User: The target is a DUF3783 domain-containing protein from Clostridium.

Target sequence: MNILKDRLIIAYGLNDEEIDKLNIKFKDICIKPCVSINENMGEYTLEHILKEESLSDSDTKLPEEKVIIFNGFLGVYLQQAVKKVREVLGAKPILASTTPNSVKMTLHELIDHLVKERQYYQK

Starting minibinder: SEEEIEKKKAEIKKEIDAIKASGKSFITLKELFKIAKKYDADDALMRFIYQYISEKGLPAGGDEENQ

Computed backbone of the complex, before any changes:
């Protein structure tokens, strides 16, 4: 699958300093800089982001949380990616990896679920 | 060998089915790493894993380090 072959990091809720840290930390295993998404992109799918397509802003904002989505990091590379994020950003970001079906989920579907799950396990 | 790969696939399906049956809505990255390590998954087998969890409706992600 072409869109799953290229390593890319999709970042939500990170500031410019955090993005810079990720780009530096990942330069040896991810040539492309992180793609930053914003709170108004809830109707985008991951596939739209990976294909660099533009959609209208969503009427409903994504929740305020840090989410990092890895694309194309398979096996040991995914393990390295998780370790790298935890080393530079700590435990706060919620981490996910794309799958063939999840690239068709909207960011609302994906991120809302991740945030709710985080809140459940914080009890 | 091709037979070893097919055996690994069958056992991986069983493990993923068990995770789904436990009532989880996501497979965590920790669970994914455990399966990948157990079966010494290469890139092709990882793609199979990703496809199967997708077919079972299990997106990959969540609190692997917060538990």
């Amino acid at each position: 699958m072409n869109i799953l072959k290229d390593r890319l990091i999709i970042a939500y809720g990170l500031n410019d300093e955090e993005i810079d840290k990720l780009n530096i930390k990942f330069k040896d295993i991810c040539i492309k800089p992180c793609v930053s998404i914003n709170e108004n992109m809830g109707e985008y799918t991951l596939e739209h982001i990976l294909k660099e397509e533009s959609l209208s802003d969503s009427d409903t904002k994504l929740p305020e949380e840090k989410v990092i989505i890895f694309n194309g990091f398979l096996g040991v590379y995914l393990q390295q990616a998780v370790k790298k994020v935890r080393e530079v950003l700590g435990a706060k970001p919620i981490l996910a990896s794309t799958t063939p079906n999840s690239v068709k989920m909207t960011l609302h579907e994906l991120i809302d679920h991740l945030v709710k799950e985080r809140q459940y396990y914080q009890k | 060998s091709e037979e070893e790969i097919e055996k690994k696939k069958a056992e991986i399906k069983k493990e993923i089915d068990a995770i789904k049956a436990s009532g989880k809505s996501f497979i965590t990255l920790k669970e994914l790493f455990k399966i990948a390590k157990k079966y010494d998954a290469d890139d092709a087998l990882m793609r199979f894993i990703y496809q199967y969890i997708s077919e079972k409706g299990l997106p990959a992600g969540g609190d692997e380090e917060n538990q």

Model: All structures and binding effects here are computed rather than measured, so they may be mistaken.

User: What does p.Asp63Ile do to the binder?

Model: It underperforms the starting design in silico. Binder Asp63, in a loop, forms a salt bridge with target Arg118. The variant cannot be placed reliably, but isoleucine has no charge, so losing that pairing is a likely cost.

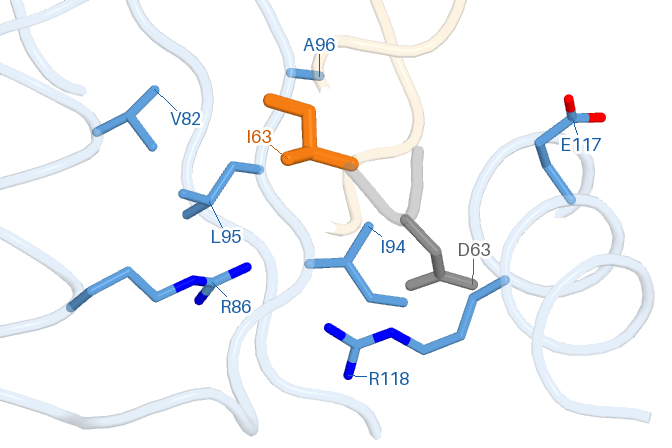
The p.Asp63Ile edit, with the old side chain gray, the new one orange, and target residues including Leu95, Glu117 and Arg118 blue. The close-ups each come from a single predicted structure, whose polar contacts are dashed; the description keeps to bonds found in a majority of the models.

User: What about p.Tyr50Pro?

Model: This edit is expected to reduce affinity sharply. Tyr50, in binder helix 3, rests against target Leu74, Leu78 and Thr99 and hydrogen-bonds to Ser97. The variant's placement is uncertain, but proline lacks both the aromatic ring and the hydroxyl, and may also distort the helix.

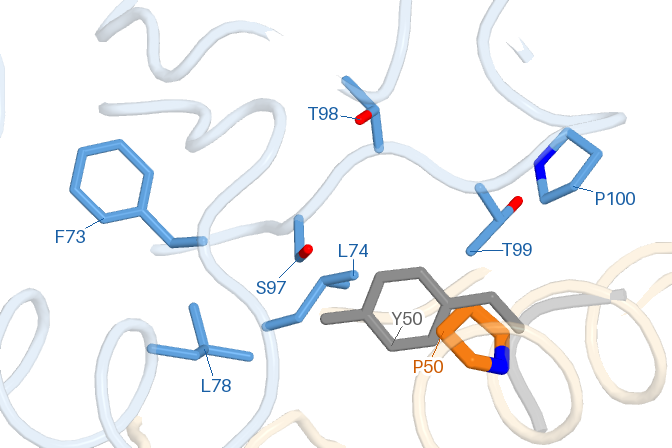
The p.Tyr50Pro variant laid onto the earlier pose, with target Leu74, Leu78, Ser97 and Thr99.

User: And p.Tyr50Arg?

Model: It also underperforms by a wide margin in silico, with no dependable binding geometry. Arginine suits helices, so helix disruption alone is unlikely to explain both results. This largely nonpolar patch of the target probably prefers tyrosine's ring to a flexible, charged chain.

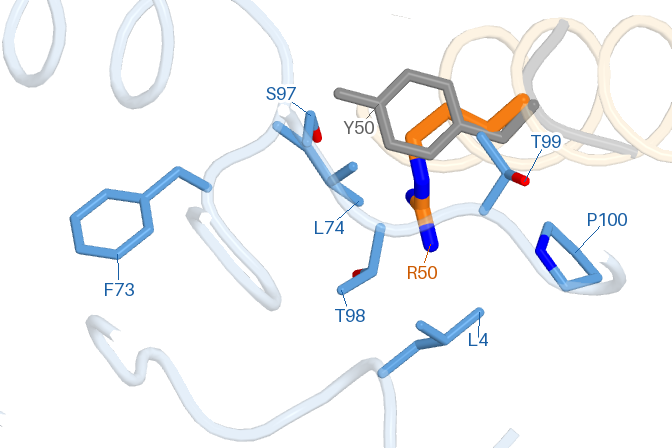
The p.Tyr50Arg variant laid onto the earlier pose, with target Phe73, Leu74 and Ser97.

User: How does p.Leu29Gln + p.Glu65Asp fare?

Model: The pair is expected to reduce affinity greatly. Leu29, in binder helix 2, touches target Leu95, while binder loop residue Glu65 has no lasting partner. Putting a polar amide against a hydrophobic surface may be responsible, but the new arrangement is unresolved and the edits are not separated.

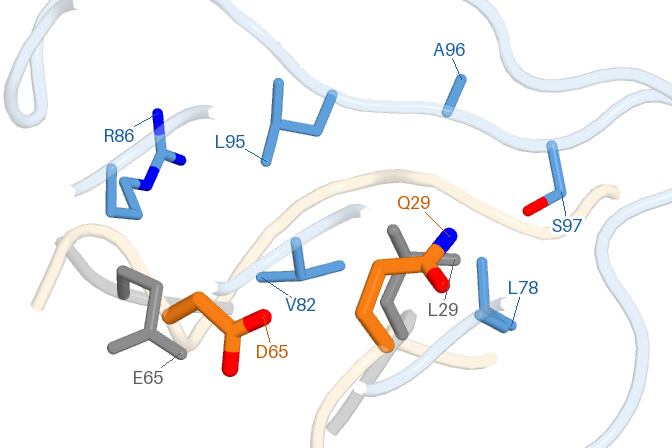
The p.Leu29Gln + p.Glu65Asp edits, with target Val82, Arg86 and Leu95.

User: What happens with p.Gly62Lys + p.Gln67Trp?

Model: In silico, it underperforms heavily. Both sites are in the binder's tail loop, where Gly62 makes a backbone hydrogen bond to the backbone of target Leu95 and Gln67 holds no stable contact. Lysine might crowd that close pairing, though the variant's position is unclear and either edit could contribute.

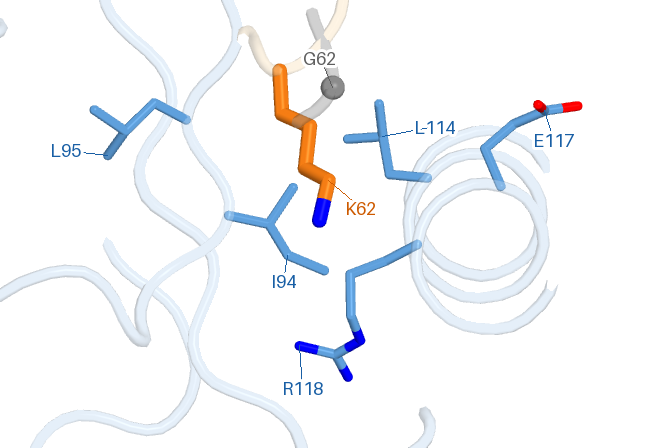
The p.Gly62Lys edit, with target Ile94, Leu95 and Arg118.

User: What does p.Ser54Arg give?

Model: It is expected to reduce affinity. Ser54, in binder helix 3, lies against target Pro100 and hydrogen-bonds to the backbone of Asn101. Arginine is probably too long to reproduce that close fit, although its own contacts cannot be established.

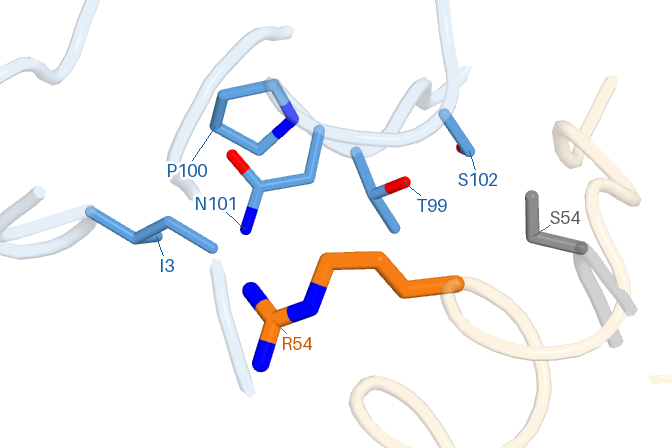
The p.Ser54Arg edit, with target Pro100, Asn101 and Ser102.

User: And p.Ser54Leu?

Model: This one underperforms severely in silico, again without a trustworthy pose. Leucine's side chain adds bulk and cannot hydrogen-bond to target Asn101. Together, the two replacements suggest that this binder position favors something small and polar.

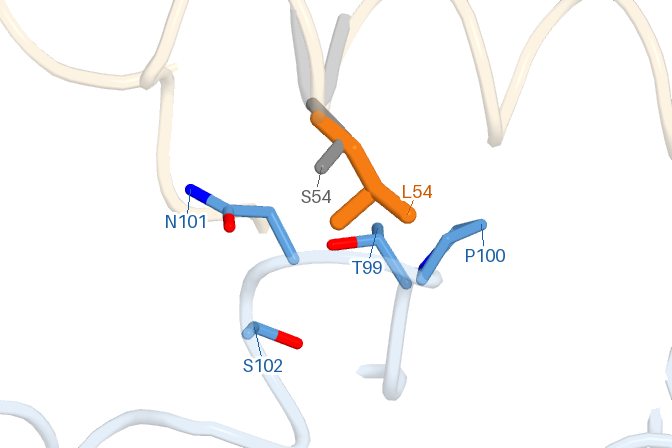
The p.Ser54Leu variant laid onto the earlier pose, with target Thr99, Pro100 and Asn101.

User: How about p.Gln67His?

Model: Predicted affinity is essentially unchanged. Neither glutamine nor histidine at the binder's C-terminus engages the target consistently. A hydrogen bond appears elsewhere, between binder Ser25 and target His113, but brings no evident benefit, and the edit is not kept.

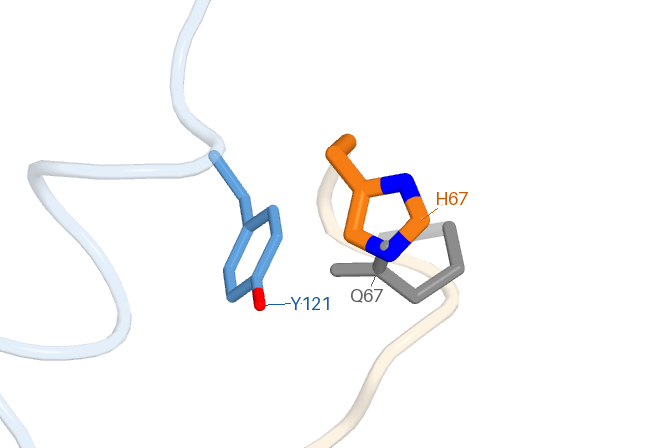
The p.Gln67His edit, with target Tyr121.

User: What comes of p.Lys34Arg + p.Glu64Thr?

Model: The combination underperforms in silico. Neither binder Lys34 in helix 2 nor Glu64 in the tail has a persistent target contact, and the variant's placement is doubtful. The contacts do not explain this result.

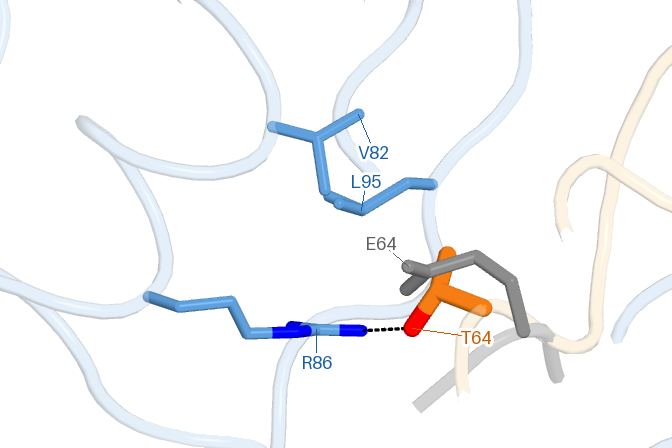
The p.Glu64Thr edit, with target Val82, Arg86 and Leu95.

User: What is the effect of p.Asn66Trp?

Model: It roughly matches the current lead in silico. Asn66, in the binder's tail, only grazes target Arg118, whereas Trp66 lies against target Val82 and uses its backbone to hydrogen-bond to Arg86. The cost of ordering a flexible tail may offset those gains. The starting design remains the current lead.

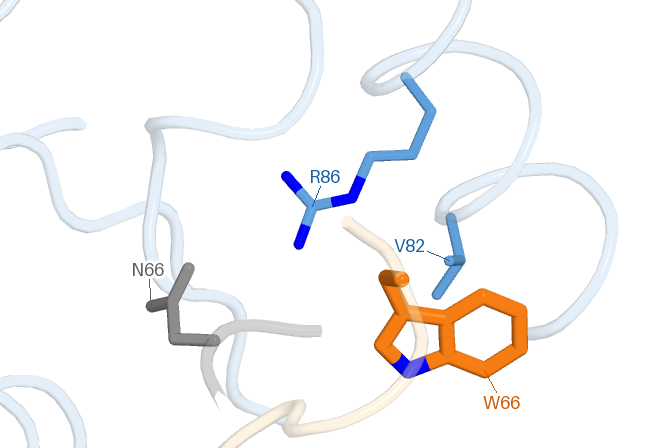
The p.Asn66Trp edit, with the old binder laid onto the new pose beside target Val82 and Arg86.

User: And p.Phe33Val + p.Ala60Thr?

Model: Together they are expected to reduce affinity steeply. Phe33, in binder helix 2, covers target Leu78, Gln79 and Val82, while binder loop residue Ala60 pairs backbone to backbone with target Ser97. Valine is shorter and less suited to helices, and threonine's branching could disturb the pairing. With no reliable model of the variant and both edits made at once, neither can be singled out.

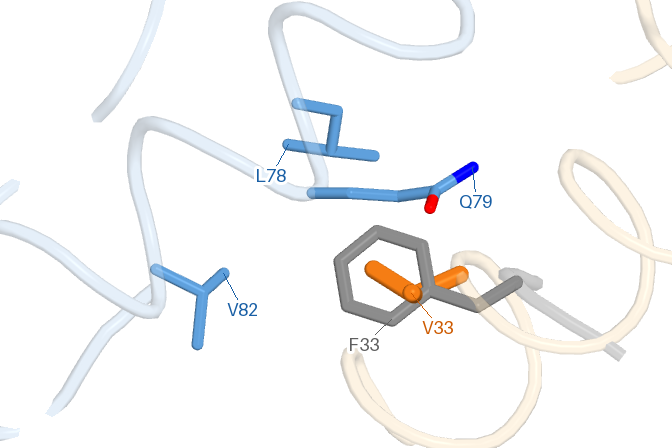
The p.Phe33Val edit, with target Leu78, Gln79 and Val82.

User: How does the p.Phe26Thr trial go?

Model: The variant underperforms the current lead in silico. From a binder loop, Phe26 nestles against Leu110, His113 and Leu114 on a target helix. Where threonine would sit is uncertain, but such a small, polar side chain probably cannot cover that surface as the ring does.

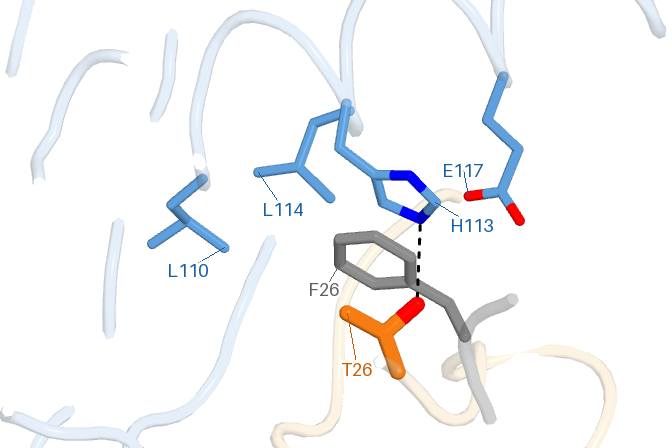
The p.Phe26Thr edit, with target Leu110, His113 and Leu114.

User: What about p.Phe33Leu?

Model: It is expected to enhance affinity, and the variant becomes the current lead. Binder Leu33 keeps phenylalanine's contacts with target Leu78 and Gln79 but gives up Val82. Elsewhere, binder Leu29 reaches target Phe70, and binder Ser25 hydrogen-bonds to target His113. A smaller, helix-friendly hydrophobic residue may let helix 2 settle more snugly. The Ser25 bond alone is a weak explanation, since it also appears with p.Gln67His.

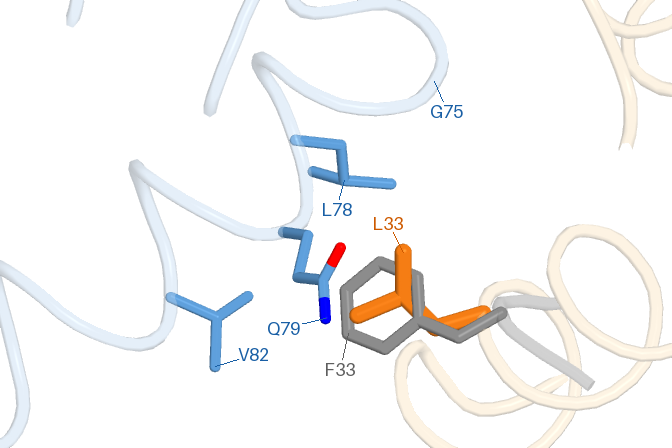
The p.Phe33Leu edit, with target Leu78, Gln79 and Val82.

User: What happens with p.Met46Phe?

Model: It outperforms the current lead in silico and is carried forward alongside Leu33. In binder helix 3, Met46 touches only target Gly75, while Phe46 spans Leu74, Gly75 and Leu78. Glycine's lack of a side chain plausibly leaves room for a flat ring between the leucines. Binder Asp43, Tyr50 and Asp63 also gain packing against target Leu74, Ser97 and Arg118, respectively.

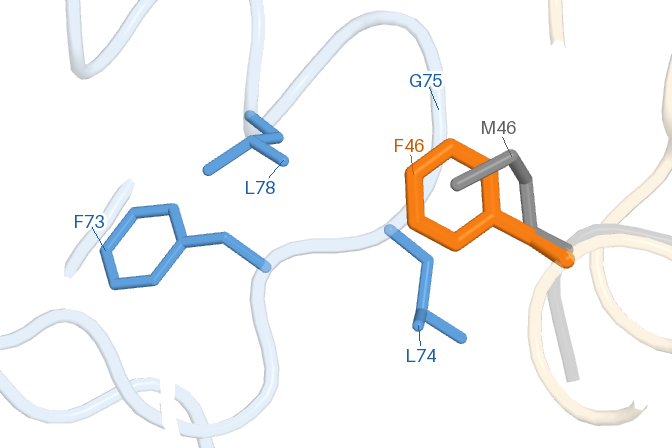
The p.Met46Phe edit, with target Leu74, Gly75 and Leu78.

User: How does p.Glu65Leu fare?

Model: It is expected to reduce affinity drastically, so the current lead stands. Binder Glu65 has no regular partner, and Leu65 does reach target Ala91. However, binder Leu32 and Asp43 lose touch with target Leu78 and Leu74, respectively, and binder Tyr50 loses a hydrogen bond to the backbone of target Phe73. The tail's new contact may come at the expense of how the helices sit.

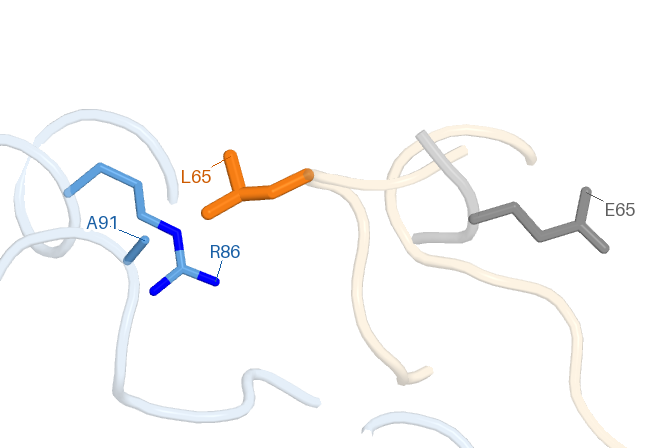
The p.Glu65Leu edit, with the old binder laid onto the new pose beside target Arg86 and Ala91.

User: And p.Pro59Leu + p.Glu65Leu?

Model: This pair outperforms the current lead in silico, and both edits are kept. Binder loop residue Pro59 touches target Met105 in the starting design but has no stable contact by this stage. Leu59 fits against target Met105, Leu110 and His113, a largely hydrophobic patch, while Leu65 finds no consistent partner. Binder Phe26 gives up target His113 and Leu114, and binder Leu32 gives up target Leu78. Since p.Glu65Leu alone underperforms, Leu59 probably drives the gain, though it is not tested by itself.

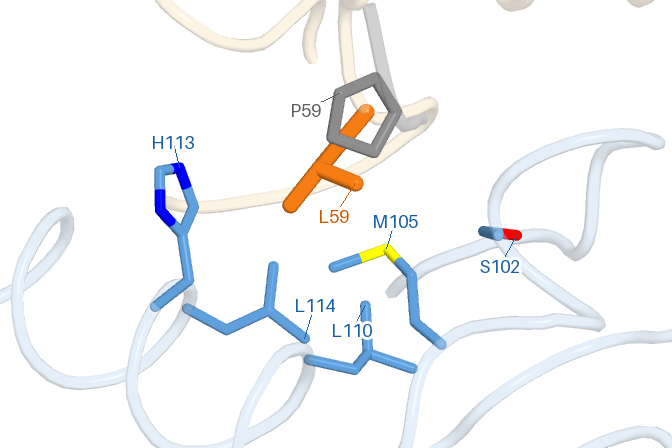
The p.Pro59Leu edit, with target Met105, Leu110 and His113.

User: Which design is best overall?

Model: The one carrying p.Phe33Leu + p.Met46Phe + p.Pro59Leu + p.Glu65Leu. It far outperforms the starting design in silico, and its interface is predicted with confidence.

Final sequence: SEEEIEKKKAEIKKEIDAIKASGKSFITLKELLKIAKKYDADDALFRFIYQYISEKGLLAGGDELNQ

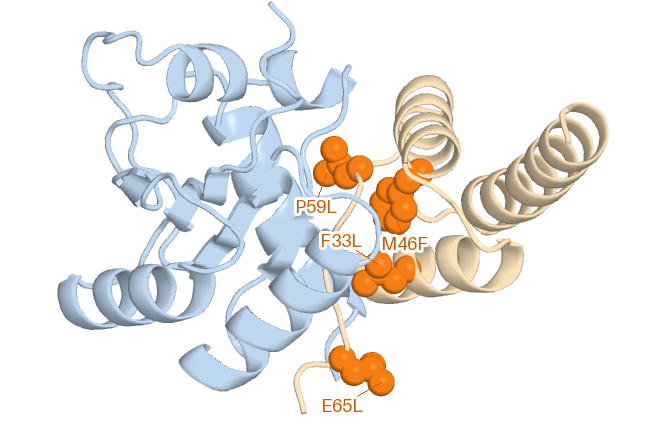
The whole final complex, with the target pale blue, the binder pale orange, and side chains that differ from the start as orange spheres.

User: What does this target want from a binder?

Model: The predictions favor well-fitted hydrophobic side chains along the target surface from Leu74 to Val82. That means an aromatic ring at binder position 46 over target Gly75, and leucine rather than phenylalanine at 33. Nearby, binder Leu29 meets target Phe70, Val82, Leu95 and Ala96. On another patch, they favor leucine at binder position 59 against target Met105, Leu110 and His113, with a ring at 26, which ends up against target Glu117 and Tyr121.

They also favor keeping specific polar links. Binder Tyr50 offers a ring to target Leu74 and hydrogen bonds to Ser97 and the Phe73 backbone. The binder's small Ser54 bonds to the backbone of target Asn101, and its acidic Asp63 pairs with target Arg118. Binder Ala60 and Gly62 make backbone bonds along the target strand at Ser97 and Leu95, while binder Ser25 bonds to target His113 and Glu117.

In the binder, the predictions argue against proline or arginine at 50, bulk at 54, a small polar residue at 26 and a hydrophobic one at 63. Glutamine at 29, valine at 33, threonine at 60 and lysine at 62 are suspect, though only from paired edits. Extra hydrophobic contacts from positions 65 and 66 bring no predicted gain on their own.